Interviewer: The site combines exposed hydrophobic side chains with charged ones, so a binder has to cover the former while accommodating the latter. The target is 4-diphosphocytidyl-2-C-methyl-D-erythritol kinase from Clostridium botulinum.

Target sequence: MLSKAHAKINLSLDVIGKRKDGYHLLKMLMQTIDLYDLIEIKKIKKDIIIDCDREYIPKDRRNLAYKAATLFLDRYNIDSGVRINITKNIPVAAGLAGGSTDAATVLKIMRDIFEPDISNEELKEIALDIGADVPFCIEGGTALCEGIGEKITPIKNFKNHILVLVKPNFGLSTKDVYNNLKVEKIYIHPNTTKLIQSIEEDNLKSVARNMRNVLENVTLRKYKALNSIKSNFIELGALGSMMSGSGPSVFGLFDDMLKAQICYDNMREKYKEVFITRTI

Starting minibinder: DALARLERELREVLRRRGLPASEEAIRAALAGKAGARLLFVVPNEKKNSVEVPIEKDGRQRVFELPLDR

Predicted structure:
Amino acid sequence: MLSKAHAKINLSLDVIGKRKDGYHLLKMLMQTIDLYDLIEIKKIKKDIIIDCDREYIPKDRRNLAYKAATLFLDRYNIDSGVRINITKNIPVAAGLAGGSTDAATVLKIMRDIFEPDISNEELKEIALDIGADVPFCIEGGTALCEGIGEKITPIKNFKNHILVLVKPNFGLSTKDVYNNLKVEKIYIHPNTTKLIQSIEEDNLKSVARNMRNVLENVTLRKYKALNSIKSNFIELGALGSMMSGSGPSVFGLFDDMLKAQICYDNMREKYKEVFITRTI
Amino acid sequence: DALARLERELREVLRRRGLPASEEAIRAALAGKAGARLLFVVPNEKKNSVEVPIEKDGRQRVFELPLDR
């Protein structure tokens, strides 16, 4: 059984507090995009076997797809194994939830194979044990995500909008970015209510103008090249530009495919991982 | 062969979306693009066309496909 594991971007990301256990309280708008890994799962007698077209991807319990399969088999007492083949197209450590969406897709495929009556809401319970972004990847589309990421409120889908995405030649630890965020020193916050209204009106220009990610306060200070990427997006005709998640991926929203193509060509002169894609 | 497969894939995507294009237009648009991967299609109602990003040799290119009237 074969499925697409779609990446996400953020249309906004706010941190509104910090729990006693160290987790950050979030208010973010998450959006699925048409950049995806391919996940194929076959039943086997025993064990969990990971095959991947990229050698640098772990094939053991460090891989969130492996963890997802483990948790599913254990939760439902399934006396079987699975072989999971991953074709990896989503850049790793990039703020695009590549590992999380693989895990979510594994849960969905394994439900279809072993326990087809399980709801997406029940899958999201397992998903949260894997990672905070995994429940959104079960949902997909456009959603307001609150709590530590688990409180998902679907909203009108902001689909079919063109973007160009750049992943610079380095990765970041999401944990390290959050650990360096001083919540009390966030002076400018996204207007999440205005953004939700703009999404519901399908107003691309308003969304692009009002996008804001407070994690830029950390990542752009450390990696000043990201400021240049954002400026280049605007110079090349993007309606707005923002870092996705903890970074370092940066995207620009476009209302003109020719401008997006020109932007892609220009960005490819400096970066290997550049994509024309769309929201879905 | 690879080009025929790409033509069939584009034709199927267009059919599902209700975006009719002639076989001649599809072939003309895909000429020289054997080995490309179809990424998605974006309608352009003002031009009565679709814009089609593809990937070939690690690069993305967008071409325009006119639709039937």

How do they meet?

Designer: Mainly through the binder's three strands, which lie against a target helix and strand. All structures and binding effects here are predictions, with no binder made or tested. Each candidate is compared with the template, the best design so far.

Interviewer: What does Leu39→Asn/Gly58→Tyr/Gln60→Val do to the binder?

Designer: It ranks worse, with no reliable binding geometry. In the template, Leu39 grazes target Asp34, and Gly58 hydrogen-bonds through its backbone to target Arg268. Gln60 rests against the target's Tyr264, Phe275 and Ile276 and hydrogen-bonds to the Ile276 backbone. Valine's side chain cannot make that bond, but any of these changes could be responsible.

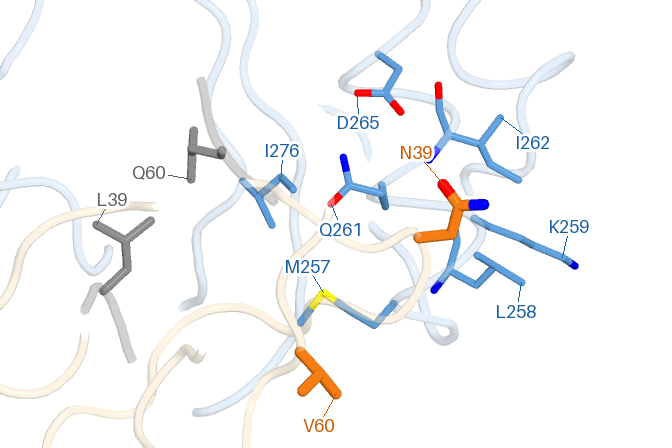
Gln60→Val and Leu39→Asn overlaid on the template pose near target Gln261 and Ile276, with old side chains gray, new ones orange and target residues blue. Only one of the repeated predictions is pictured each time, with dashes for its possible hydrogen bonds; the text counts only contacts that most of the models share.

Interviewer: And Arg17→Ala/Phe40→Ala/Glu51→Arg?

Designer: This is predicted to be harmful, and its placement is uncertain. Removing helical Arg17 should ease repulsion from target Arg278. However, Phe40 on the first strand loses the ring covering target Ile276, Thr277 and Arg278, and position 51 reverses charge beside target Met257. These effects cannot be separated.

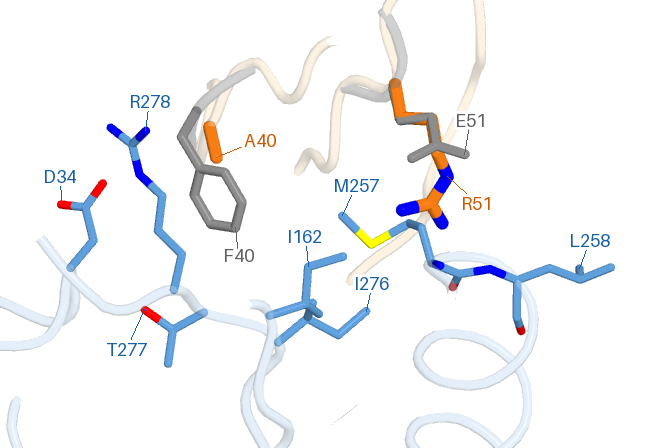
Phe40→Ala and Glu51→Arg overlaid on the template pose near target Met257, Ile276 and Arg278.

Interviewer: What about Arg17→Leu/Gly58→Met/Gln60→Lys/Val62→Ile?

Designer: The candidate ranks worse and has no dependable docking. Val62, on the third strand, normally sits against target Met257 and Gln261. Isoleucine adds bulk there, while lysine replaces the neutral amide of Gln60 with a charge that may be costly to bury.

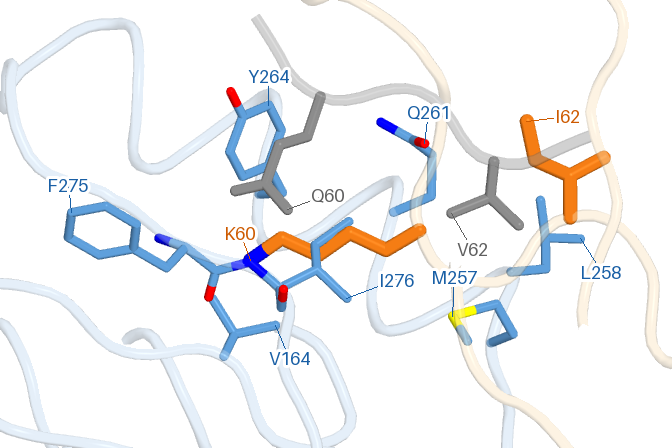
Gln60→Lys and Val62→Ile overlaid on the template pose near target Met257, Gln261 and Tyr264.

Interviewer: Suppose the only change is Gln60→Trp?

Designer: That is predicted to be damaging, leaving no trustworthy pose. Tryptophan might seem suited to target Tyr264 and Phe275, but its rigid rings probably cannot reproduce glutamine's fit and hydrogen bond to the target Ile276 backbone.

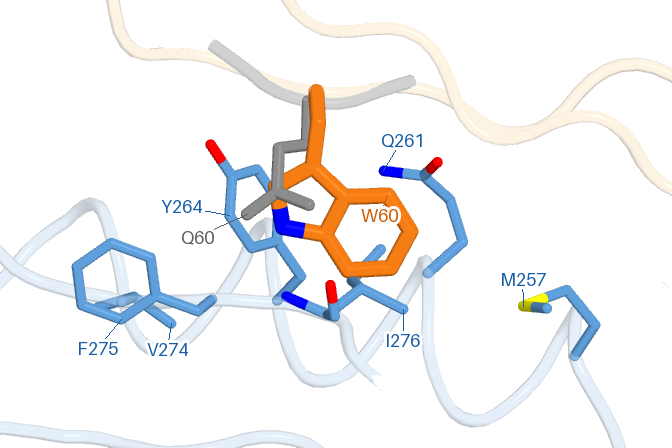
Gln60→Trp overlaid on the template pose near target Tyr264, Phe275 and Ile276.

Interviewer: And Phe40→Trp?

Designer: It ranks worse, again without a convincing complex. The side chain stays aromatic, so the space over target Ile276, Thr277 and Arg278 may be selective for shape.

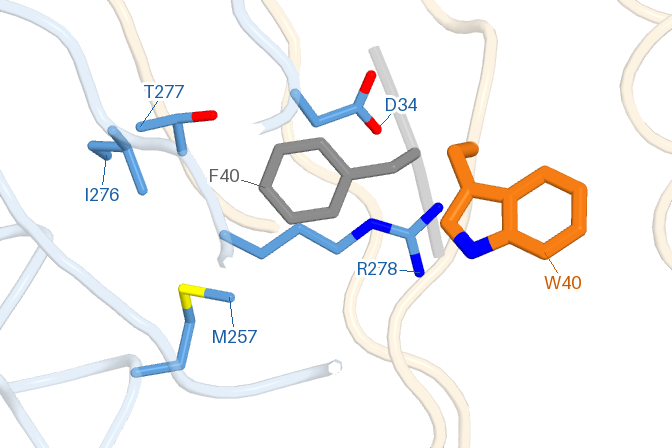
Phe40→Trp overlaid on the template pose near target Ile276, Thr277 and Arg278.

Interviewer: How does Pro53→Val fare?

Designer: It is predicted to be helpful and becomes the template. Proline makes no lasting target contact, whereas valine brushes target Met257 and Ile276. Binder Phe40 now reaches target Ile162, and Arg17 no longer sits near target Arg278, although Val42 loses its packing with target Met257. Valine suits strands and restores a backbone NH, so it may steady the second strand.

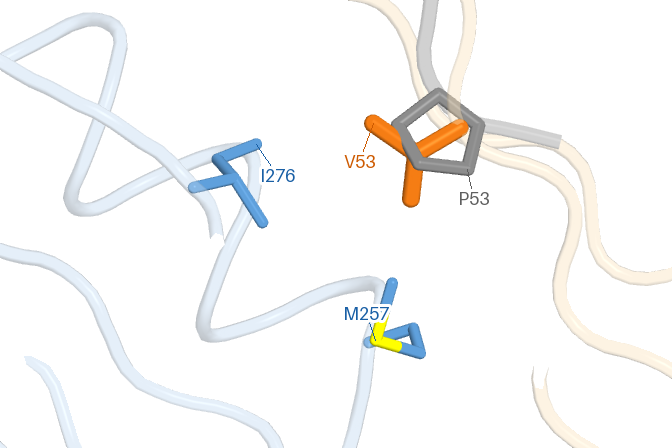
Pro53→Val beside target Met257 and Ile276.

Interviewer: What happens with Pro43→Asn/Arg59→Asn/Arg61→Leu?

Designer: The combination ranks worse. Position 43 loses its light touch on target Asn160. Asn59 removes a positive charge near target Arg268 and only skims that residue and Tyr264, while Leu61 grazes target Gln261 as arginine did. These contacts do not explain the decline.

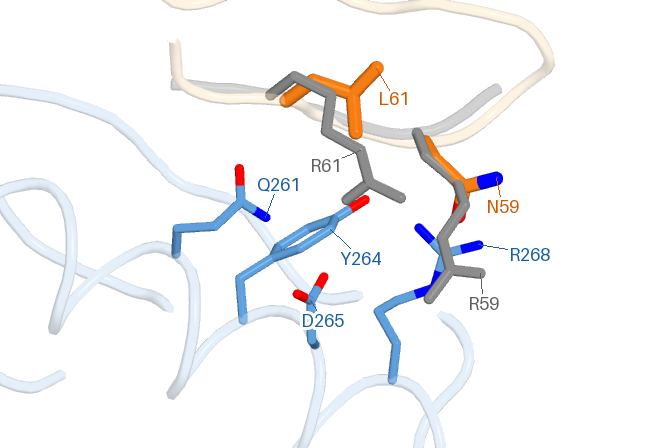
Arg59→Asn and Arg61→Leu near target Gln261, Tyr264, Asp265 and Arg268.

Interviewer: And Phe40→Gln/Pro43→Thr/Arg59→Asp/Gln60→Val?

Designer: The prediction is that this is very damaging, with no credible placement. Aspartate could in principle attract target Arg268, but the binder also gives up the Phe40 ring and the Gln60 amide, both used against target Ile276. The aspartate's own effect remains unknown.

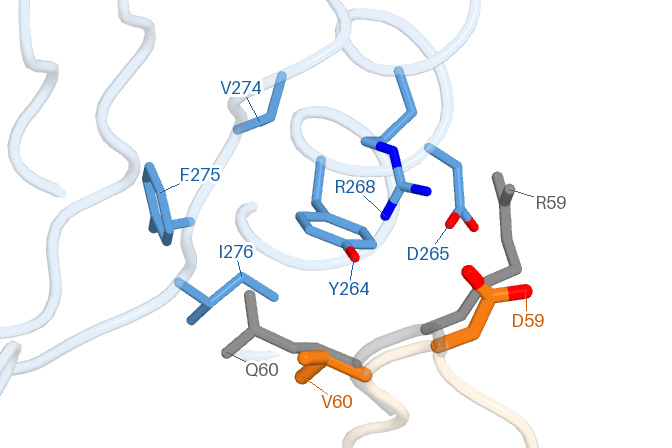
Gln60→Val and Arg59→Asp near target Tyr264, Arg268 and Ile276.

Interviewer: What about Gln60→Tyr?

Designer: It ranks far worse, and the binder finds no settled position. Tyrosine can hydrogen-bond, but its hydroxyl sits beyond a rigid ring, probably misplaced for the target backbone that glutamine reaches.

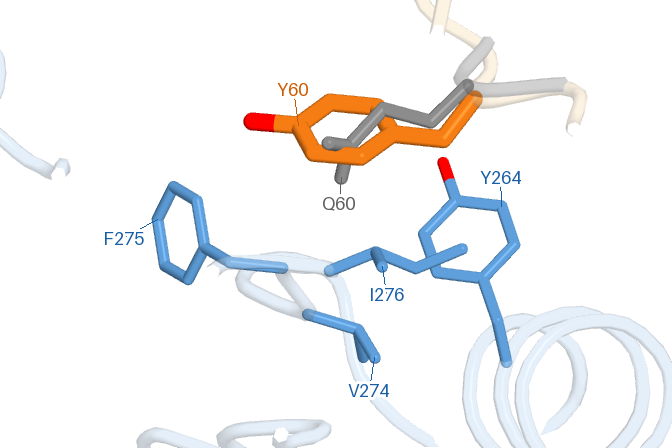
Gln60→Tyr near target Tyr264, Phe275 and Ile276.

Interviewer: And Phe40→Pro/Gln60→Arg/Val62→Ala?

Designer: These are predicted to be very harmful together, and the docking is unreliable. Proline removes the ring and may distort the first strand, arginine puts a long cation where the amide fits, and alanine offers less surface to target Met257 and Gln261. Each could contribute.

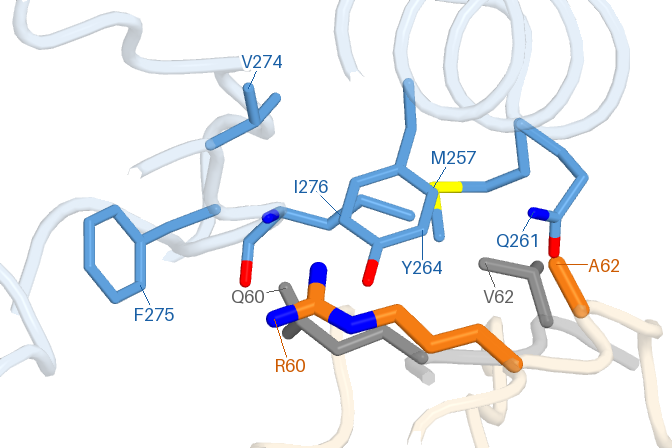
Gln60→Arg and Val62→Ala overlaid on the template pose near target Met257, Gln261 and Tyr264.

Interviewer: What does Glu51→Tyr do?

Designer: This change is predicted to be advantageous and joins the template. Both residues lie against target Met257 from the second strand. An uncharged ring plausibly suits that sulfur-containing, hydrophobic side chain better than a carboxylate does.

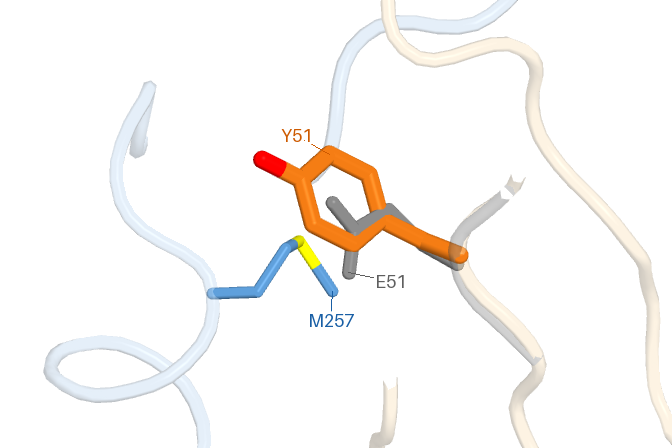
Glu51→Tyr beside target Met257.

Interviewer: How about Glu7→Arg/Arg17→Gln/Val42→Met/Tyr51→Ser?

Designer: The candidate ranks better, so all four carry forward. Helical positions 7 and 17 have no persistent target contact before or after. Val42 meets target Ile162, whereas the longer Met42 reaches target Asn160, Met257 and Arg278, and Ser51 still touches Met257. Binder Phe40 loses target Ile162, and Gln60 loses a backbone hydrogen bond with target Gln261. Methionine's reach may outweigh those losses, but it is not isolated.

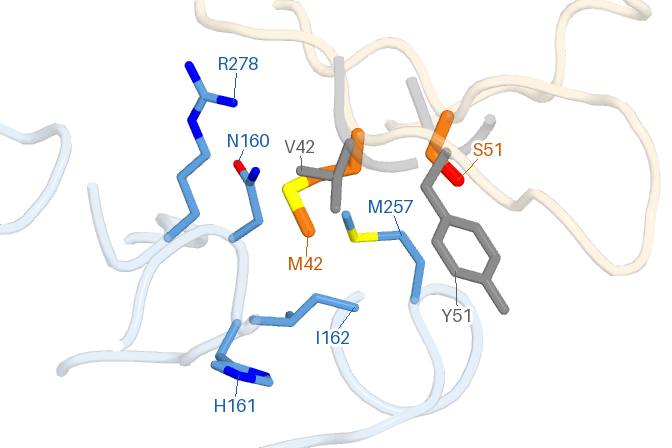
Val42→Met and Tyr51→Ser near target Asn160, Ile162, Met257 and Arg278.

Interviewer: And Phe40→Leu?

Designer: It is predicted to be harmful. Leucine keeps the ring's partners and adds target Asp34, but binder Val41 loses its backbone hydrogen bond to target Arg278, and Met42 leaves target Met257. With the tryptophan result, this suggests that phenylalanine's shape helps seat the whole strand.

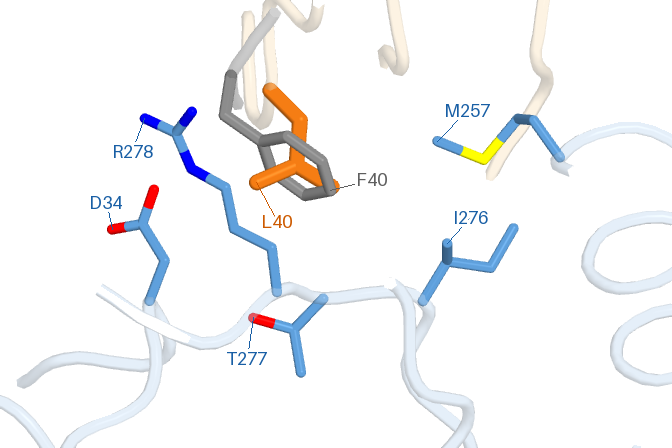
Phe40→Leu near target Asp34, Ile276, Thr277 and Arg278.

Interviewer: What comes of Gln17→Met/Val41→Glu/Val62→Ile?

Designer: It ranks worse. Position 17 stays out of contact, and Glu41 keeps the backbone bond to target Arg278 without adding a salt bridge. Ile62 shifts its packing from target Gln261 to Ile276 while retaining Met257. Binder Phe40, Val53 and Gln60 gain contacts, but Met42 and Ser51 both lose target Met257, and Gln60 loses target Phe275. Poorer coverage of Met257 is one possible cause.

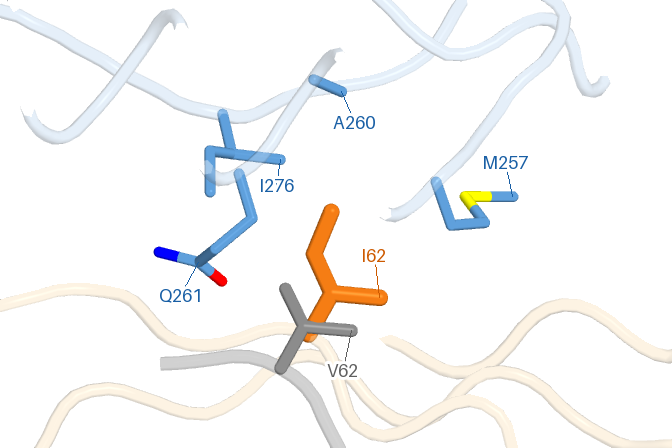
Val62→Ile near target Met257, Gln261 and Ile276.

Interviewer: And Leu30→Phe/Met42→Gln/Val53→Phe/Gln60→Glu?

Designer: This set ranks far worse, with no clear binding mode. Leu30 lies in the second helix, without steady target contact. Near target Met257, position 42 becomes more polar and position 53 much bulkier, while position 60 gains a negative charge. This candidate alone cannot tell those effects apart.

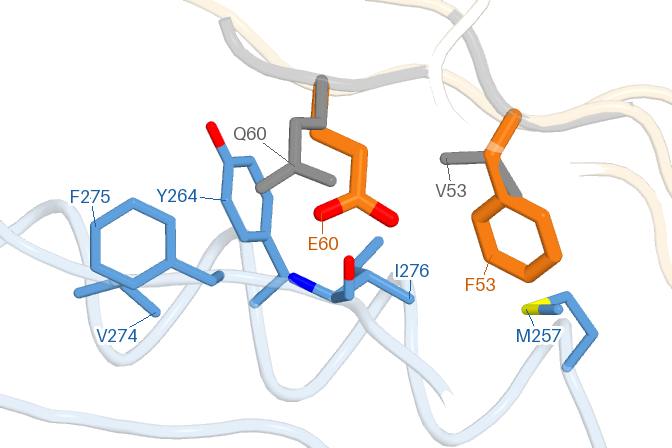
Gln60→Glu and Val53→Phe overlaid on the template pose near target Met257, Tyr264 and Ile276.

Interviewer: What about Gln60→Glu by itself?

Designer: It is predicted to be very damaging, and no reliable complex emerges. Glutamate has nearly glutamine's shape, but its charged side chain cannot donate a hydrogen bond to the target Ile276 backbone and is costly to shield from water. Fitting the space is apparently insufficient.

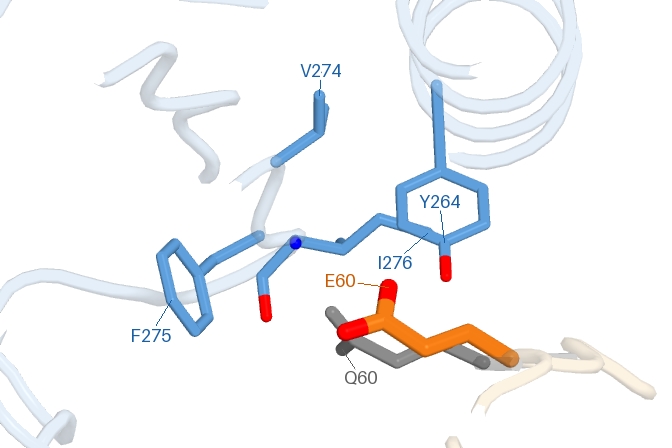
Gln60→Glu overlaid on the template pose near target Tyr264, Phe275 and Ile276.

Interviewer: And Ser51→Tyr/Phe63→Val/Leu65→Val?

Designer: Together they are predicted to be helpful and enter the template. Tyr51 extends beyond target Met257 to Leu258, and binder Lys46, in a loop, gains a salt bridge with target Asp256. Positions 63 and 65 make no lasting target contact with either side chain. The earlier tyrosine result supports a role for the ring, though the valines may help by shaping the third strand.

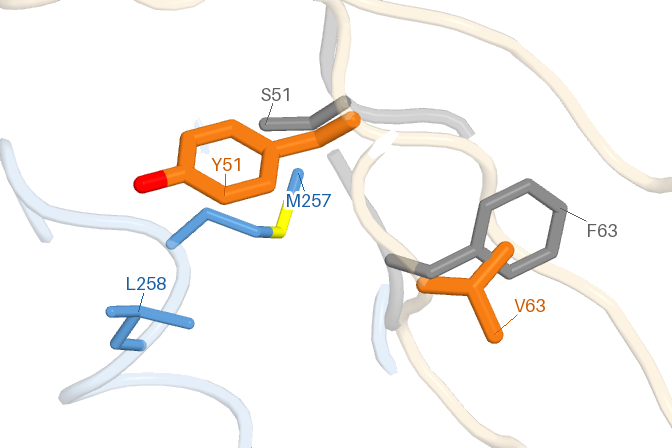
Ser51→Tyr and Phe63→Val, with target Met257 and Leu258.

Interviewer: Which design is best overall?

Designer: That last candidate, which ranks far better than the start and has a confidently predicted interface. It carries Glu7→Arg/Arg17→Gln/Val42→Met/Glu51→Tyr/Pro53→Val/Phe63→Val/Leu65→Val.

Final sequence: DALARLRRELREVLRRQGLPASEEAIRAALAGKAGARLLFVMPNEKKNSVYVVIEKDGRQRVVEVPLDR

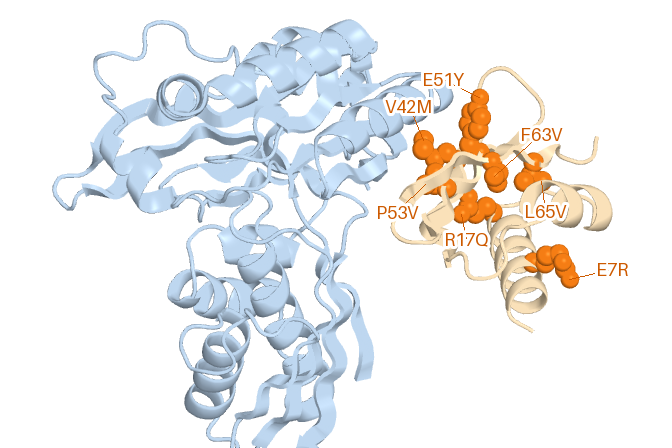
The whole final complex, with the target pale blue, the binder pale orange and side chains that differ from the start as orange spheres.

Interviewer: What does this target want from a binder?

Designer: The predictions favor glutamine at binder position 60, a slim, neutral hydrogen-bond donor for the target Ile276 backbone, and phenylalanine at 40, over target Ile276, Thr277 and Arg278. They also favor surrounding target Met257 with largely hydrophobic side chains: Met42, Tyr51, Val53 and Val62.

Polar contacts complete the modelled interface. The backbones of binder Val41, Gly58 and Val62 bond to target Arg278, Arg268 and Gln261, respectively, while binder Lys46 and Arg61 pair with target Asp256 and Asp265, though their individual value is not established.

The predictions argue against large rings or a carboxylate at 60, tryptophan or leucine at 40, proline at 53, and changes that uncover target Met257.